A nanobody against a Spirochaetota xylulose kinase

The surface this nanobody covered on xylulose kinase from Spirochaetota was made of short stretches of helix and their adjoining loops, with acidic, basic and nonpolar side chains close together. All structures and changes in binding described here were computed, and none was measured.

The target sequence: MNCTVASEQIRMLFGMSIEDMNYSAAMAPIGAEGIVVLPFFNGERIPNLPQGKAGILGGTATNFSKENIARAAMEAAIFGMRIGLESFKRLGFPACEIRLTGGGAKSALWREIAANVTGLPVHVPKEEEAAALGAALQALWCYECIQRSRPVEIETIVDKHVNFDEGSNVEPEKLKVMKYEAAYAEYEKYLGALTPLYR

The starting nanobody: QVQLQESGGGLVQAGGSLRLSCAASRSISDFNEMNWYRQPPGMQRELVATISRNDNTDYADSVKGRFTISRDRARNTVYLQMNSLKPEDTGVYYCNAESYDYGAEYKDNYWGQGTQVTVSS

In silico complex, binder last:
Amino acid sequence: MNCTVASEQIRMLFGMSIEDMNYSAAMAPIGAEGIVVLPFFNGERIPNLPQGKAGILGGTATNFSKENIARAAMEAAIFGMRIGLESFKRLGFPACEIRLTGGGAKSALWREIAANVTGLPVHVPKEEEAAALGAALQALWCYECIQRSRPVEIETIVDKHVNFDEGSNVEPEKLKVMKYEAAYAEYEKYLGALTPLYR
Amino acid sequence: QVQLQESGGGLVQAGGSLRLSCAASRSISDFNEMNWYRQPPGMQRELVATISRNDNTDYADSVKGRFTISRDRARNTVYLQMNSLKPEDTGVYYCNAESYDYGAEYKDNYWGQGTQVTVSS
């Protein structure tokens, strides 16, 4: 999933720095006062919409603001993640937490949206260690598999050697999760209504 | 450097009303959200009511229709009007304010000391 494409397109449209984009989104409430962004600037794999196009929907004379559109663009990224998580759940692989890395993991707003849209706790590996440890952990995993003559779960290796930034952890908040259930339903409604147009 | 001071708690009979106040030491227009939480005896703290900087409000199901959050920007004060109180509403009520820094990399949380609300049957 490409979490930054829609927010980058909106950021460039309004001529904002990354910091301005994040701050503008933070000024808007959960659900962006009914603005919905469909983030398919480059199509989408989940749901499978290779011909998908972006859209800004639900605008009225009173809610069509930079802040609400910026917020909706960030929320759309996480709504897309949630669609994927629910697909994995239907296949028997329910998630119990979200692990964020990269630039989005530095943003308290992104972490809070992720936790409250998905209803799952969000954890952030320390960025420096995550980037530095990637190749080393994979090599250790290969070594362990060879030494034991059997597969070793990569999660076991990661849990032993990855440090987490406990101060960046975010727990979902019940009332905010409920607000995002309503916003997610609106997102799905617009997605369903527009999907026939992307064929 | 932000102080939140709650007042208005006390003992009230079931069916009664109380109005909680939360005075802030700086402009409440600076906050992204202001919230009321409560902690019932022996239980976890729970979010009860929220008001965004755009005056959007939300309430926990257990208090919806009975509680109203509002604010007075001129007085830097947020209120919780609590009507039709039930013994289940007993607990320590906390005022909370949240603000994002520029760039939204950090979110600051400010808490008051709490005010006790006791609803007798």
């Amino acid at each position: 999933m490409n979490c930054t494409v829609a927010s980058e397109q909106i950021r460039m449209l309004f001529g904002m720095s990354i910091e301005d984009m994040n701050y503008s989104a933070a000024m808007a409430p959960i659900g962006a006062e009914g603005i919905v962004v469909l983030p398919f600037f480059n199509g989408e794999r989940i749901p499978n919409l290779p011909q998908g196009k972006a859209g800004i929907l639900g605008g009225t004379a009173t809610n069509f603001s930079k802040e609400n559109i910026a917020r909706a663009a960030m929320e759309a990224a996480i709504f897309g993640m949630r669609i994927g998580l629910e697909s994995f759940k239907r296949l028997g692989f329910p998630a119990c937490e979200i692990r964020l890395t990269g630039g989005g993991a530095k943003s308290a707003l992104w972490r809070e949206i992720a936790a409250n849209v998905t209803g799952l706790p969000v954890h952030v590996p320390k960025e420096e260690e995550a980037a530095a440890l990637g190749a080393a952990l994979q090599a250790l995993w290969c070594y362990e598999c060879i030494q034991r003559s059997r597969p070793v779960e990569i999660e076991t290796i990661v849990d032993k050697h990855v440090n987490f930034d406990e101060g960046s952890n975010v727990e979902p908040e019940k009332l905010k999760v409920m607000k995002y259930e309503a916003a997610y339903a609106e997102y799905e409604k617009y997605l369903g209504a527009l999907t026939p147009l992307y064929r | 450097q932000v102080q939140l001071q709650e007042s208005g708690g006390g003992l009230v009979q079931a069916g009664g009303s109380l109005r909680l106040s939360c005075a802030a030491s700086r402009s409440i227009s600076d906050f992204n959200e202001m919230n009321w939480y409560r902690q019932p005896p022996g239980m976890q703290r729970e979010l009860v009511a929220t008001i965004s900087r755009n005056d959007n409000t939300d309430y926990a199901d257990s208090v919806k229709g009975r509680f109203t959050i509002s604010r007075d920007r001129a007085r830097n004060t947020v209120y919780l009007q609590m009507n039709s109180l039930k013994p289940e509403d007993t607990g320590v009520y906390y005022c909370n304010a949240e603000s994002y820094d520029y760039g939204a990399e950090y979110k600051d949380n400010y808490w008051g000391q709490g005010t006790q609300v006791t609803v007798s049957s």

Residues are numbered sequentially along each chain, without an antibody numbering scheme. In the starting model, CDR3 lay across the target's E19 to A26 stretch and the helix bearing A108 and E112. CDR1 and CDR2 reached the target around A26 to P29 and, along with the framework, around E173 to K179. Each variant carried two swaps in the binder and was compared with the incumbent, the best design up to that point.

1. R53Y changed a CDR2 arginine resting on the target's M27, and E98R reversed a CDR3 charge that paired with the target's K176. Predicted affinity was much lower, and the variant could not be placed reliably. An arginine facing a lysine may have brought repulsion, though the loss could equally have involved position 53.

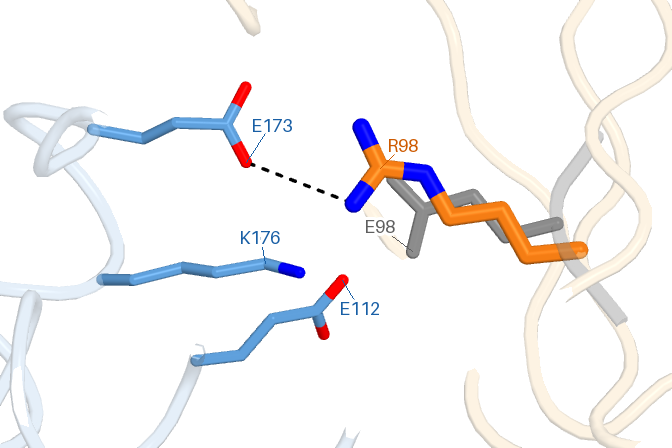
E98R near the target's E112, E173 and K176, with the old side chain in gray, the new one in orange and target residues in blue. Each close-up shows one of several predicted models, with close polar atoms joined by dashes; only those that persist from model to model count as bonds in the text.

2. A104G and Y106T both shrank CDR3 side chains. The alanine had sat against the target's N22, its backbone hydrogen-bonded to S107 and A108, while the tyrosine only grazed A108. The pair was predicted to be very damaging, and no dependable binding position emerged. Glycine can make the same backbone bonds, but its flexibility may have made the loop costlier to hold in shape.

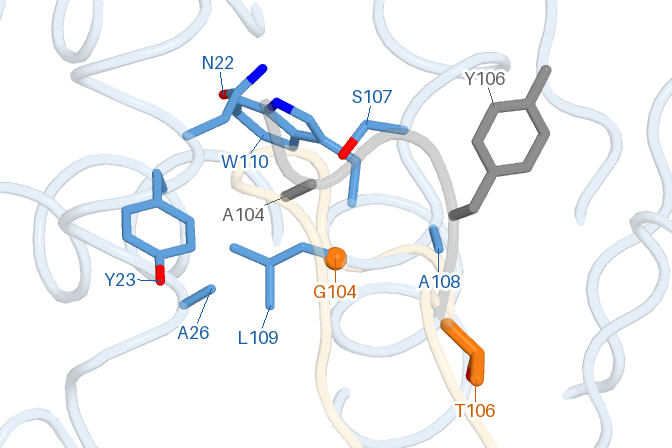
A104G and Y106T, overlaid on the incumbent's pose, near the target's N22, S107 and A108.

3. N56V replaced a CDR2 asparagine lying against the target's P29, and S99K altered a CDR3 serine with no lasting contact. Predicted affinity was higher, making this the new incumbent. The valine stayed on P29, the lysine found no regular partner, and the binder's N54 gained a hydrogen bond to the target's E33. A nonpolar side chain plausibly suited the proline ring, but neither swap was tested alone.

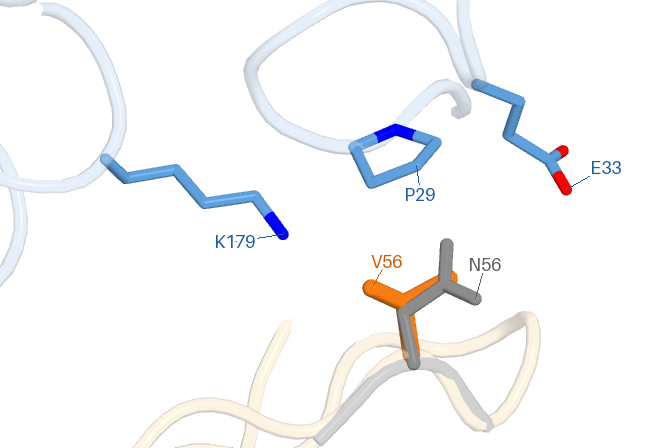
N56V beside the target's P29, E33 and K179.

4. V56A trimmed that valine on P29. With it came Y100N, replacing a CDR3 tyrosine that covered the target's A26, A108 and L109 and hydrogen-bonded to E112. Predicted affinity fell far below the incumbent's, with no trustworthy model of the complex. Both swaps removed nonpolar surface, and asparagine was probably too small and polar to cover the tyrosine's patch.

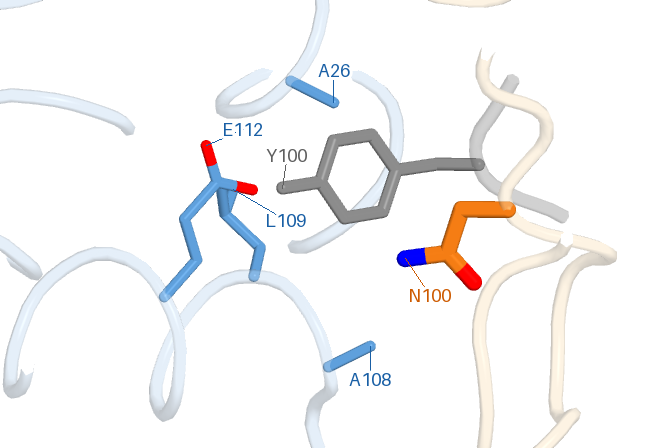
Y100N with the target's A26, A108, L109 and E112.

5. In CDR2, D58R replaced an aspartate salt-bridged to the target's K179, and Y59N replaced a tyrosine that brushed L175. This was predicted to be highly damaging, and the binder's placement became uncertain. Setting a positive charge opposite K179 was a likely cause, although the tyrosine may also have supported the nanobody's own fold.

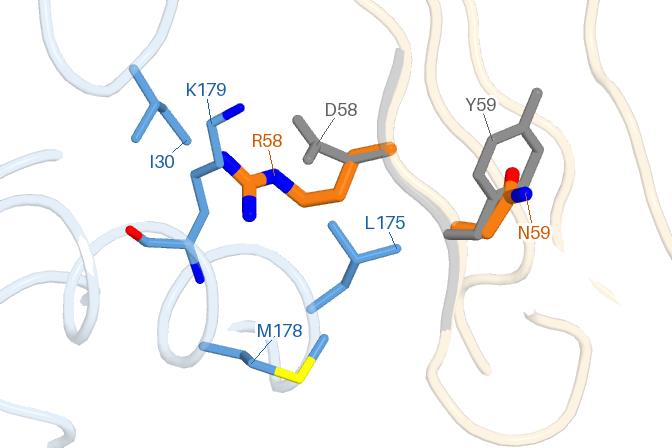
D58R and Y59N, overlaid on the incumbent's pose, near the target's L175 and K179.

6. G103A and E105D were small changes to CDR3 residues that bound through their backbones, the glycine to the target's N22 and the glutamate to A108. Predicted affinity was far lower, and no convincing complex was found. Side chains influence which shapes a backbone can adopt, so even an extra methyl group or a shorter acid may have disturbed the loop.

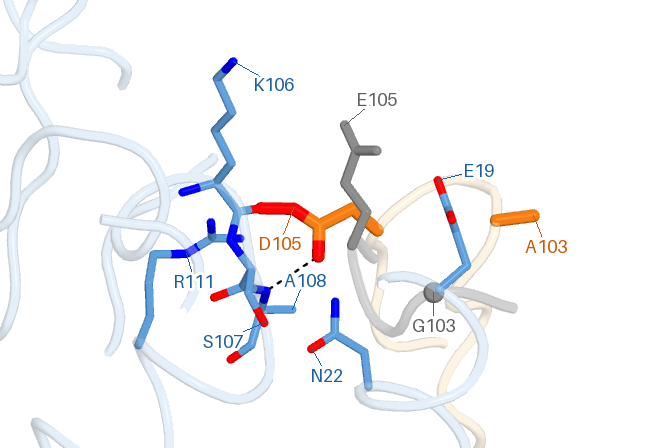
G103A and E105D near the target's N22, K106, A108 and R111.

7. D101S removed a CDR3 acid that skimmed the target's Y23, and N109R added a positive charge at a CDR3 position without a consistent contact. The combination was predicted to be advantageous and became the incumbent, keeping N56V and S99K. The serine still only skimmed Y23, the arginine had no stable partner, and the binder's E98 lost its salt bridge to the target's K176. The contacts did not explain the gain, though a less negative loop may have suited the target's nearby E19 and D20.

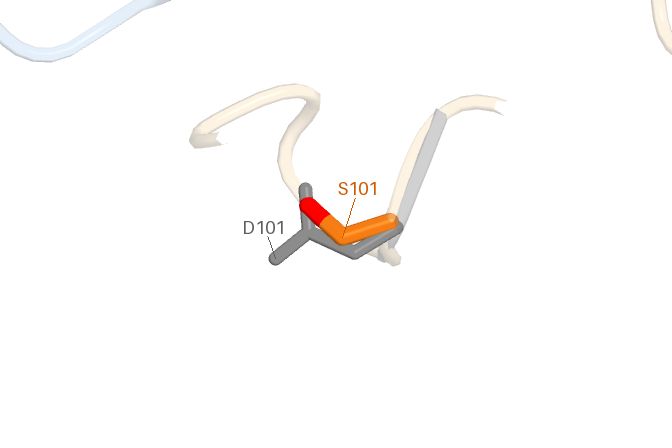
D101S, with no target residue close enough to be drawn.

8. D58I put a hydrocarbon in place of the acid paired with the target's K179, while Y106F took the hydroxyl off the tyrosine at the edge of A108. A large drop in predicted affinity followed, and the model did not settle on a binding position. Isoleucine cannot form a salt bridge, which offered one explanation, but the hydroxyl may have mattered too.

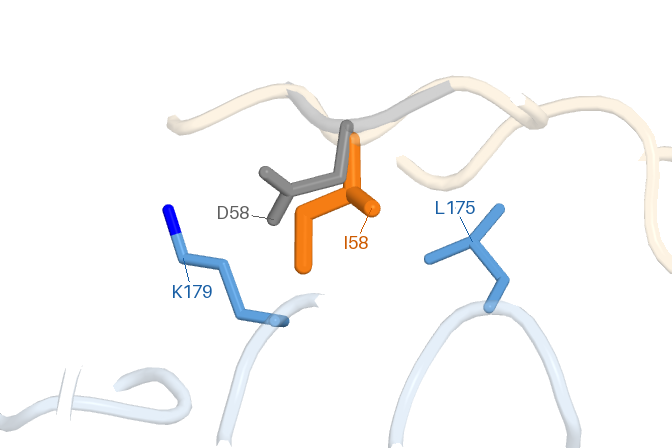
D58I, overlaid on the incumbent's pose, beside the target's L175 and K179.

9. N32L replaced the CDR1 asparagine that hydrogen-bonded to the backbone of the target's A26. Y102K replaced a CDR3 tyrosine lying against the target's E19, D20 and Y23, with a hydrogen bond to D20. Together they were predicted to be very damaging. The leucine met M27 and the lysine retained only E19. The binder's E98 regained its salt bridge, but its A104 lost the bond to S107. A favorable charge apparently could not make up for the missing ring and hydrogen bonds.

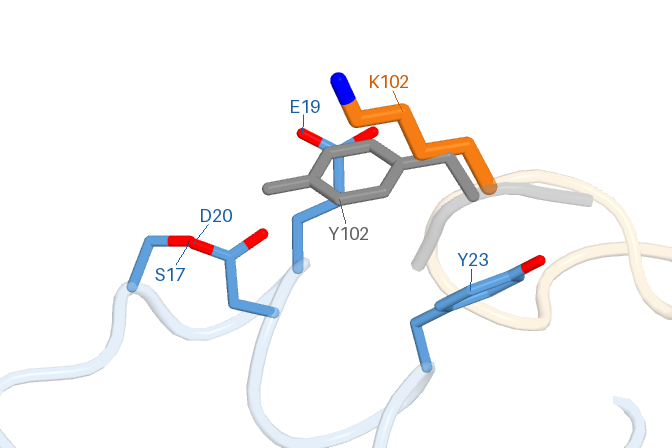
Y102K among the target's S17, E19, D20 and Y23.

10. N54E changed the CDR2 asparagine bonded to the target's E33, and Y100F removed the hydroxyl bonded to the target's E112. Predicted affinity was much lower. The phenylalanine still covered A26, A108 and L109 and touched E112, but without a hydrogen bond. The glutamate only brushed M27, and the binder's V56 lost a contact it had by then made with the target's E33. Repulsion between the acids and the absent hydroxyl could each have contributed.

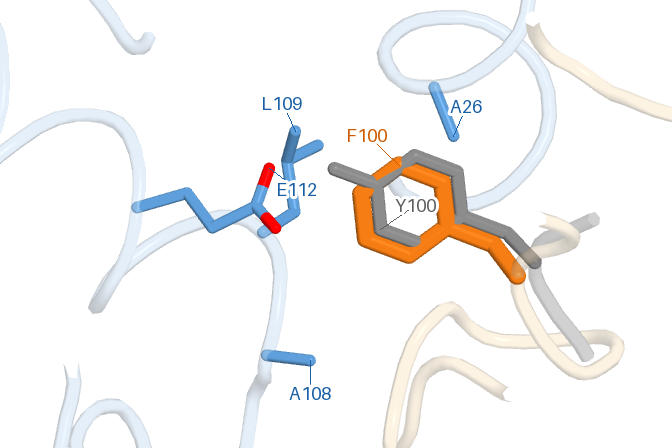
Y100F with the target's A26, A108, L109 and E112.

11. E33F replaced the binder's own E33, in CDR1, which formed a salt bridge with the target's K176. Y102R changed the tyrosine on the target's E19, D20 and Y23. The variant was predicted to be severely damaging. The nanobody shifted, bringing the phenylalanine against the target's M178 and E181 and leaving the arginine just within reach of K189. Giving up contacts on both sides of the site probably let it slide.

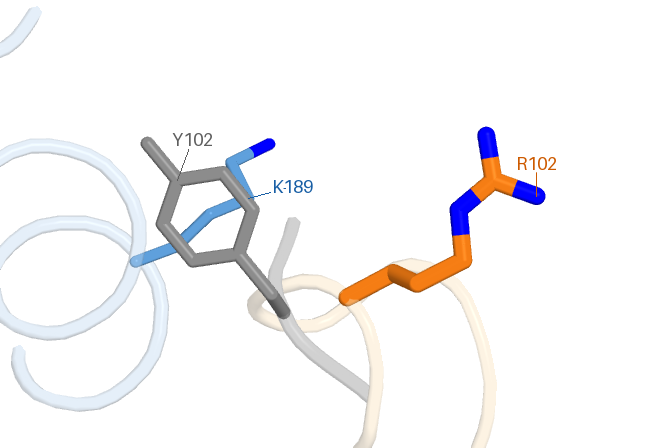
Y102R near the target's K189, with the old binder overlaid on the new pose.

12. N54Y and G103K added bulk where the asparagine had bonded to the target's E33 and the glycine backbone to N22. Predicted affinity dropped steeply, and the complex could not be modelled with assurance. As with G103A, the loop may have needed glycine's freedom, but here too a second swap clouded the cause.

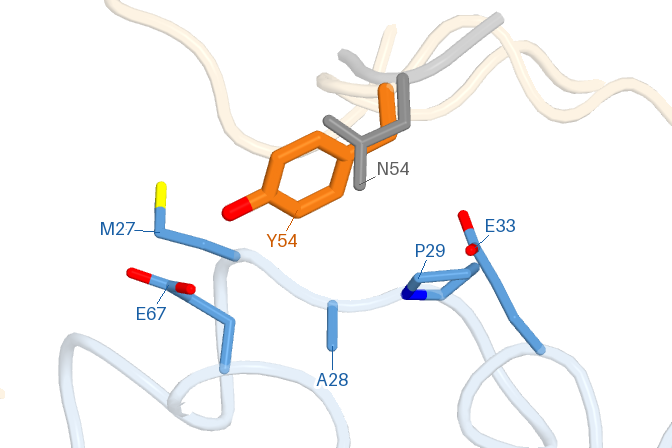
N54Y near the target's M27, P29 and E33.

13. S101R enlarged the serine at the fringe of the target's Y23, and Y102L replaced the tyrosine spanning E19, D20 and Y23. Predicted affinity was lower. The arginine held no persistent contact, the leucine scarcely reached E19, and the binder's G103 and A104 lost their backbone bonds to N22 and S107. This suggested that the tyrosine helped seat the neighboring stretch of CDR3.

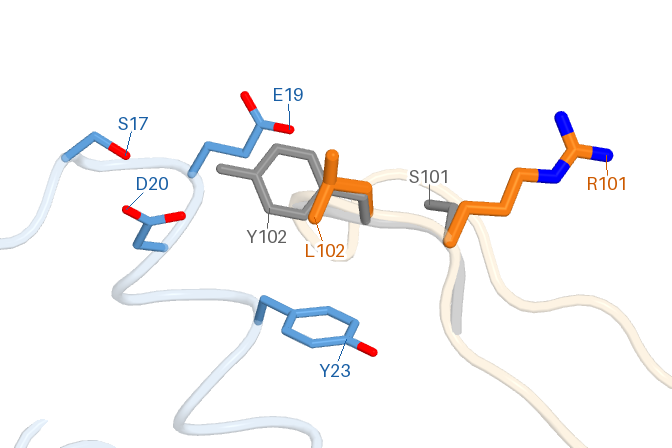
S101R and Y102L near the target's S17, E19, D20 and Y23.

14. Y100R and K107V changed CDR3 residues that both bound the target's E112, the tyrosine by a hydrogen bond and the lysine by a salt bridge. They were predicted to be strongly damaging. The arginine took over the salt bridge and, like the lysine before it, lay near the target's positive K176. It kept A26 but left A108 and L109, which the valine could hardly replace by grazing A108 and E112. The loop gained bonds to the target's R111 and D165 while losing those to N22 and S107. Charge pairing seemed a poor substitute for the ring's fit.

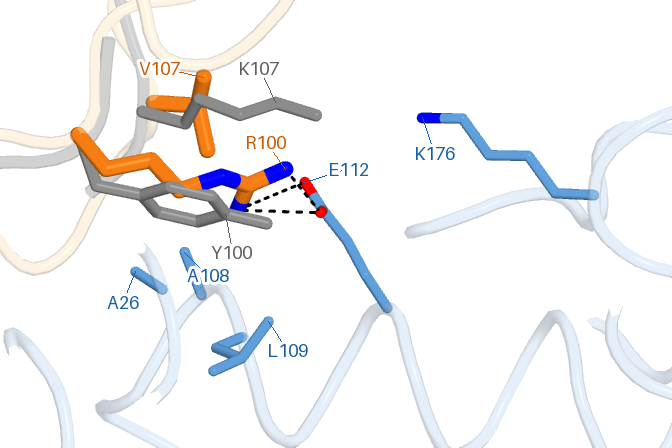
Y100R and K107V with the target's A26, A108, L109, E112 and K176.

15. V56Y enlarged the valine on the target's P29 and E33, and D58I again removed the acid paired with K179. Predicted affinity was lower than the incumbent's. The binder sat differently, with the tyrosine on the target's E33 and G34 and the isoleucine lightly touching I30 and A182. The larger ring and the missing salt bridge may both have displaced CDR2.

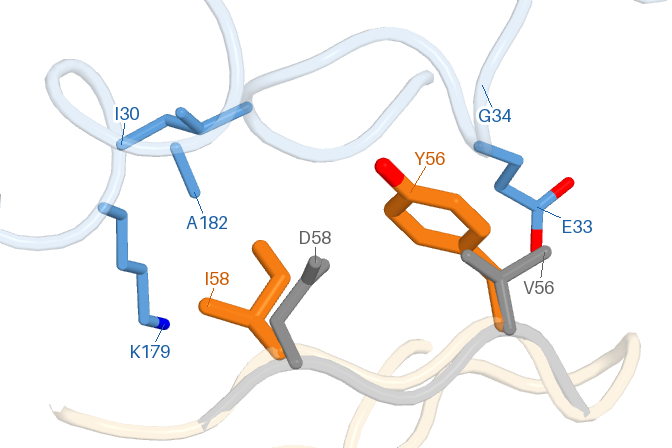
V56Y and D58I near the target's I30, E33, G34, K179 and A182, with the old binder overlaid on the new pose.

16. N32D turned the amide bonded to the target's A26 backbone into an acid, and S52A removed a CDR2 hydroxyl at the edge of P29. The result was much lower predicted affinity. The aspartate only brushed M27, the alanine had no regular contact, and the binder's N54 and V56 came away from the target, despite a new CDR3 bond to R111. Aspartate, like the earlier leucine, lacked a side-chain hydrogen-bond donor, which could explain why both lost A26.

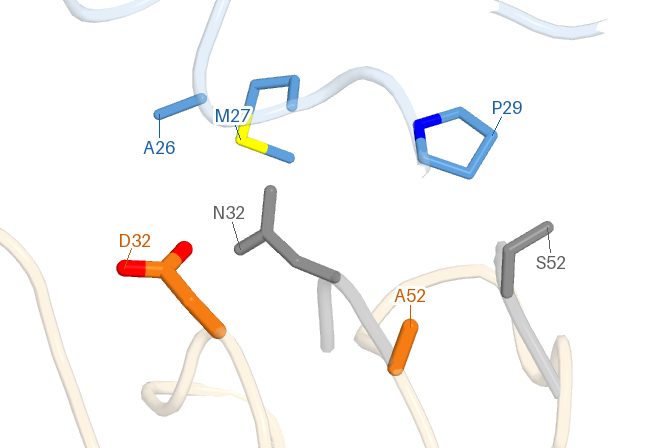
N32D and S52A beside the target's A26, M27 and P29.

17. A104L enlarged the alanine nestled by the target's N22, S107 and A108, while K107H replaced the lysine paired with E112. This pair was predicted to be very damaging, and its placement was unreliable. Leucine may have crowded the backbone bonds, and histidine, shorter and mostly uncharged, was unlikely to sustain the salt bridge.

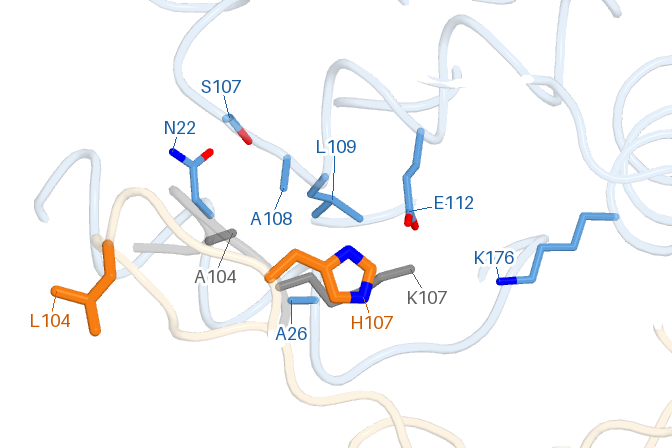
A104L and K107H, overlaid on the incumbent's pose, near the target's N22, S107, A108 and E112.

18. D58E lengthened the acid facing the target's K179, and Y100L replaced the tyrosine covering A26, A108 and L109 and bonded to E112. Predicted affinity was lower. The glutamate preserved the salt bridge, whereas the leucine retained only A26. CDR3 gained bonds to the target's S17 and R111 but lost those to N22 and S107, much as with Y100R. That pointed to the missing tyrosine as the likelier cause.

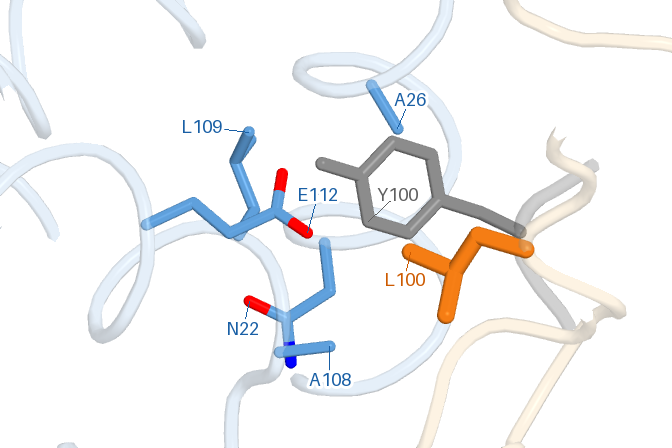
Y100L with the target's N22, A26, A108, L109 and E112.

The best design overall was variant 7, carrying N56V, S99K, D101S and N109R. Its predicted affinity was much higher than the starting nanobody's, and its interface was modelled with moderate confidence.

The final sequence: QVQLQESGGGLVQAGGSLRLSCAASRSISDFNEMNWYRQPPGMQRELVATISRNDVTDYADSVKGRFTISRDRARNTVYLQMNSLKPEDTGVYYCNAEKYSYGAEYKDRYWGQGTQVTVSS

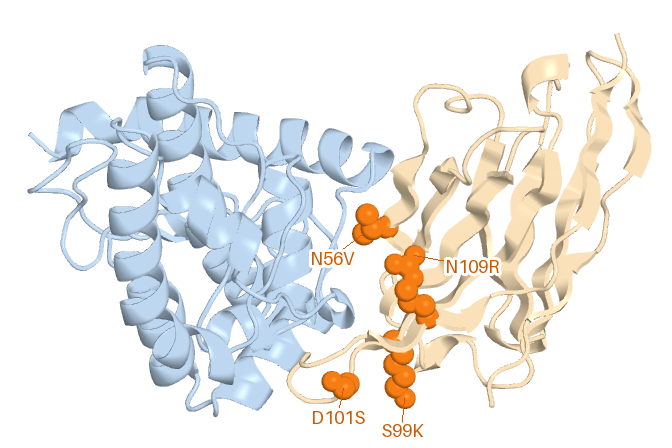
The final complex, with the target in pale blue, the binder in pale orange and side chains that differ from the start as orange spheres.

Because the swaps came in pairs, the preferences at single positions remained inferences. The predictions favored an interface carried by CDR3, with tyrosine at binder position 100 to cover the target's A26, A108 and L109 and bond to E112, and tyrosine at 102 to lie along E19, D20 and Y23. They also favored keeping the binder's G103, A104 and E105, whose backbones bound the target's N22, S107 and A108.

Around that core, the predictions favored acids at binder positions 33 and 58 for the target's K176 and K179, and lysine at 107 for E112. Asparagines at 32 and 54 supplied hydrogen bonds to the target's A26 backbone and E33, and a compact nonpolar valine at 56 suited P29. Predicted gains came with swaps at the margins of the site. The changes to avoid, on these predictions, were replacing either central tyrosine, resizing the residues that bound through their backbones, and removing or reversing the charges facing the target's lysines.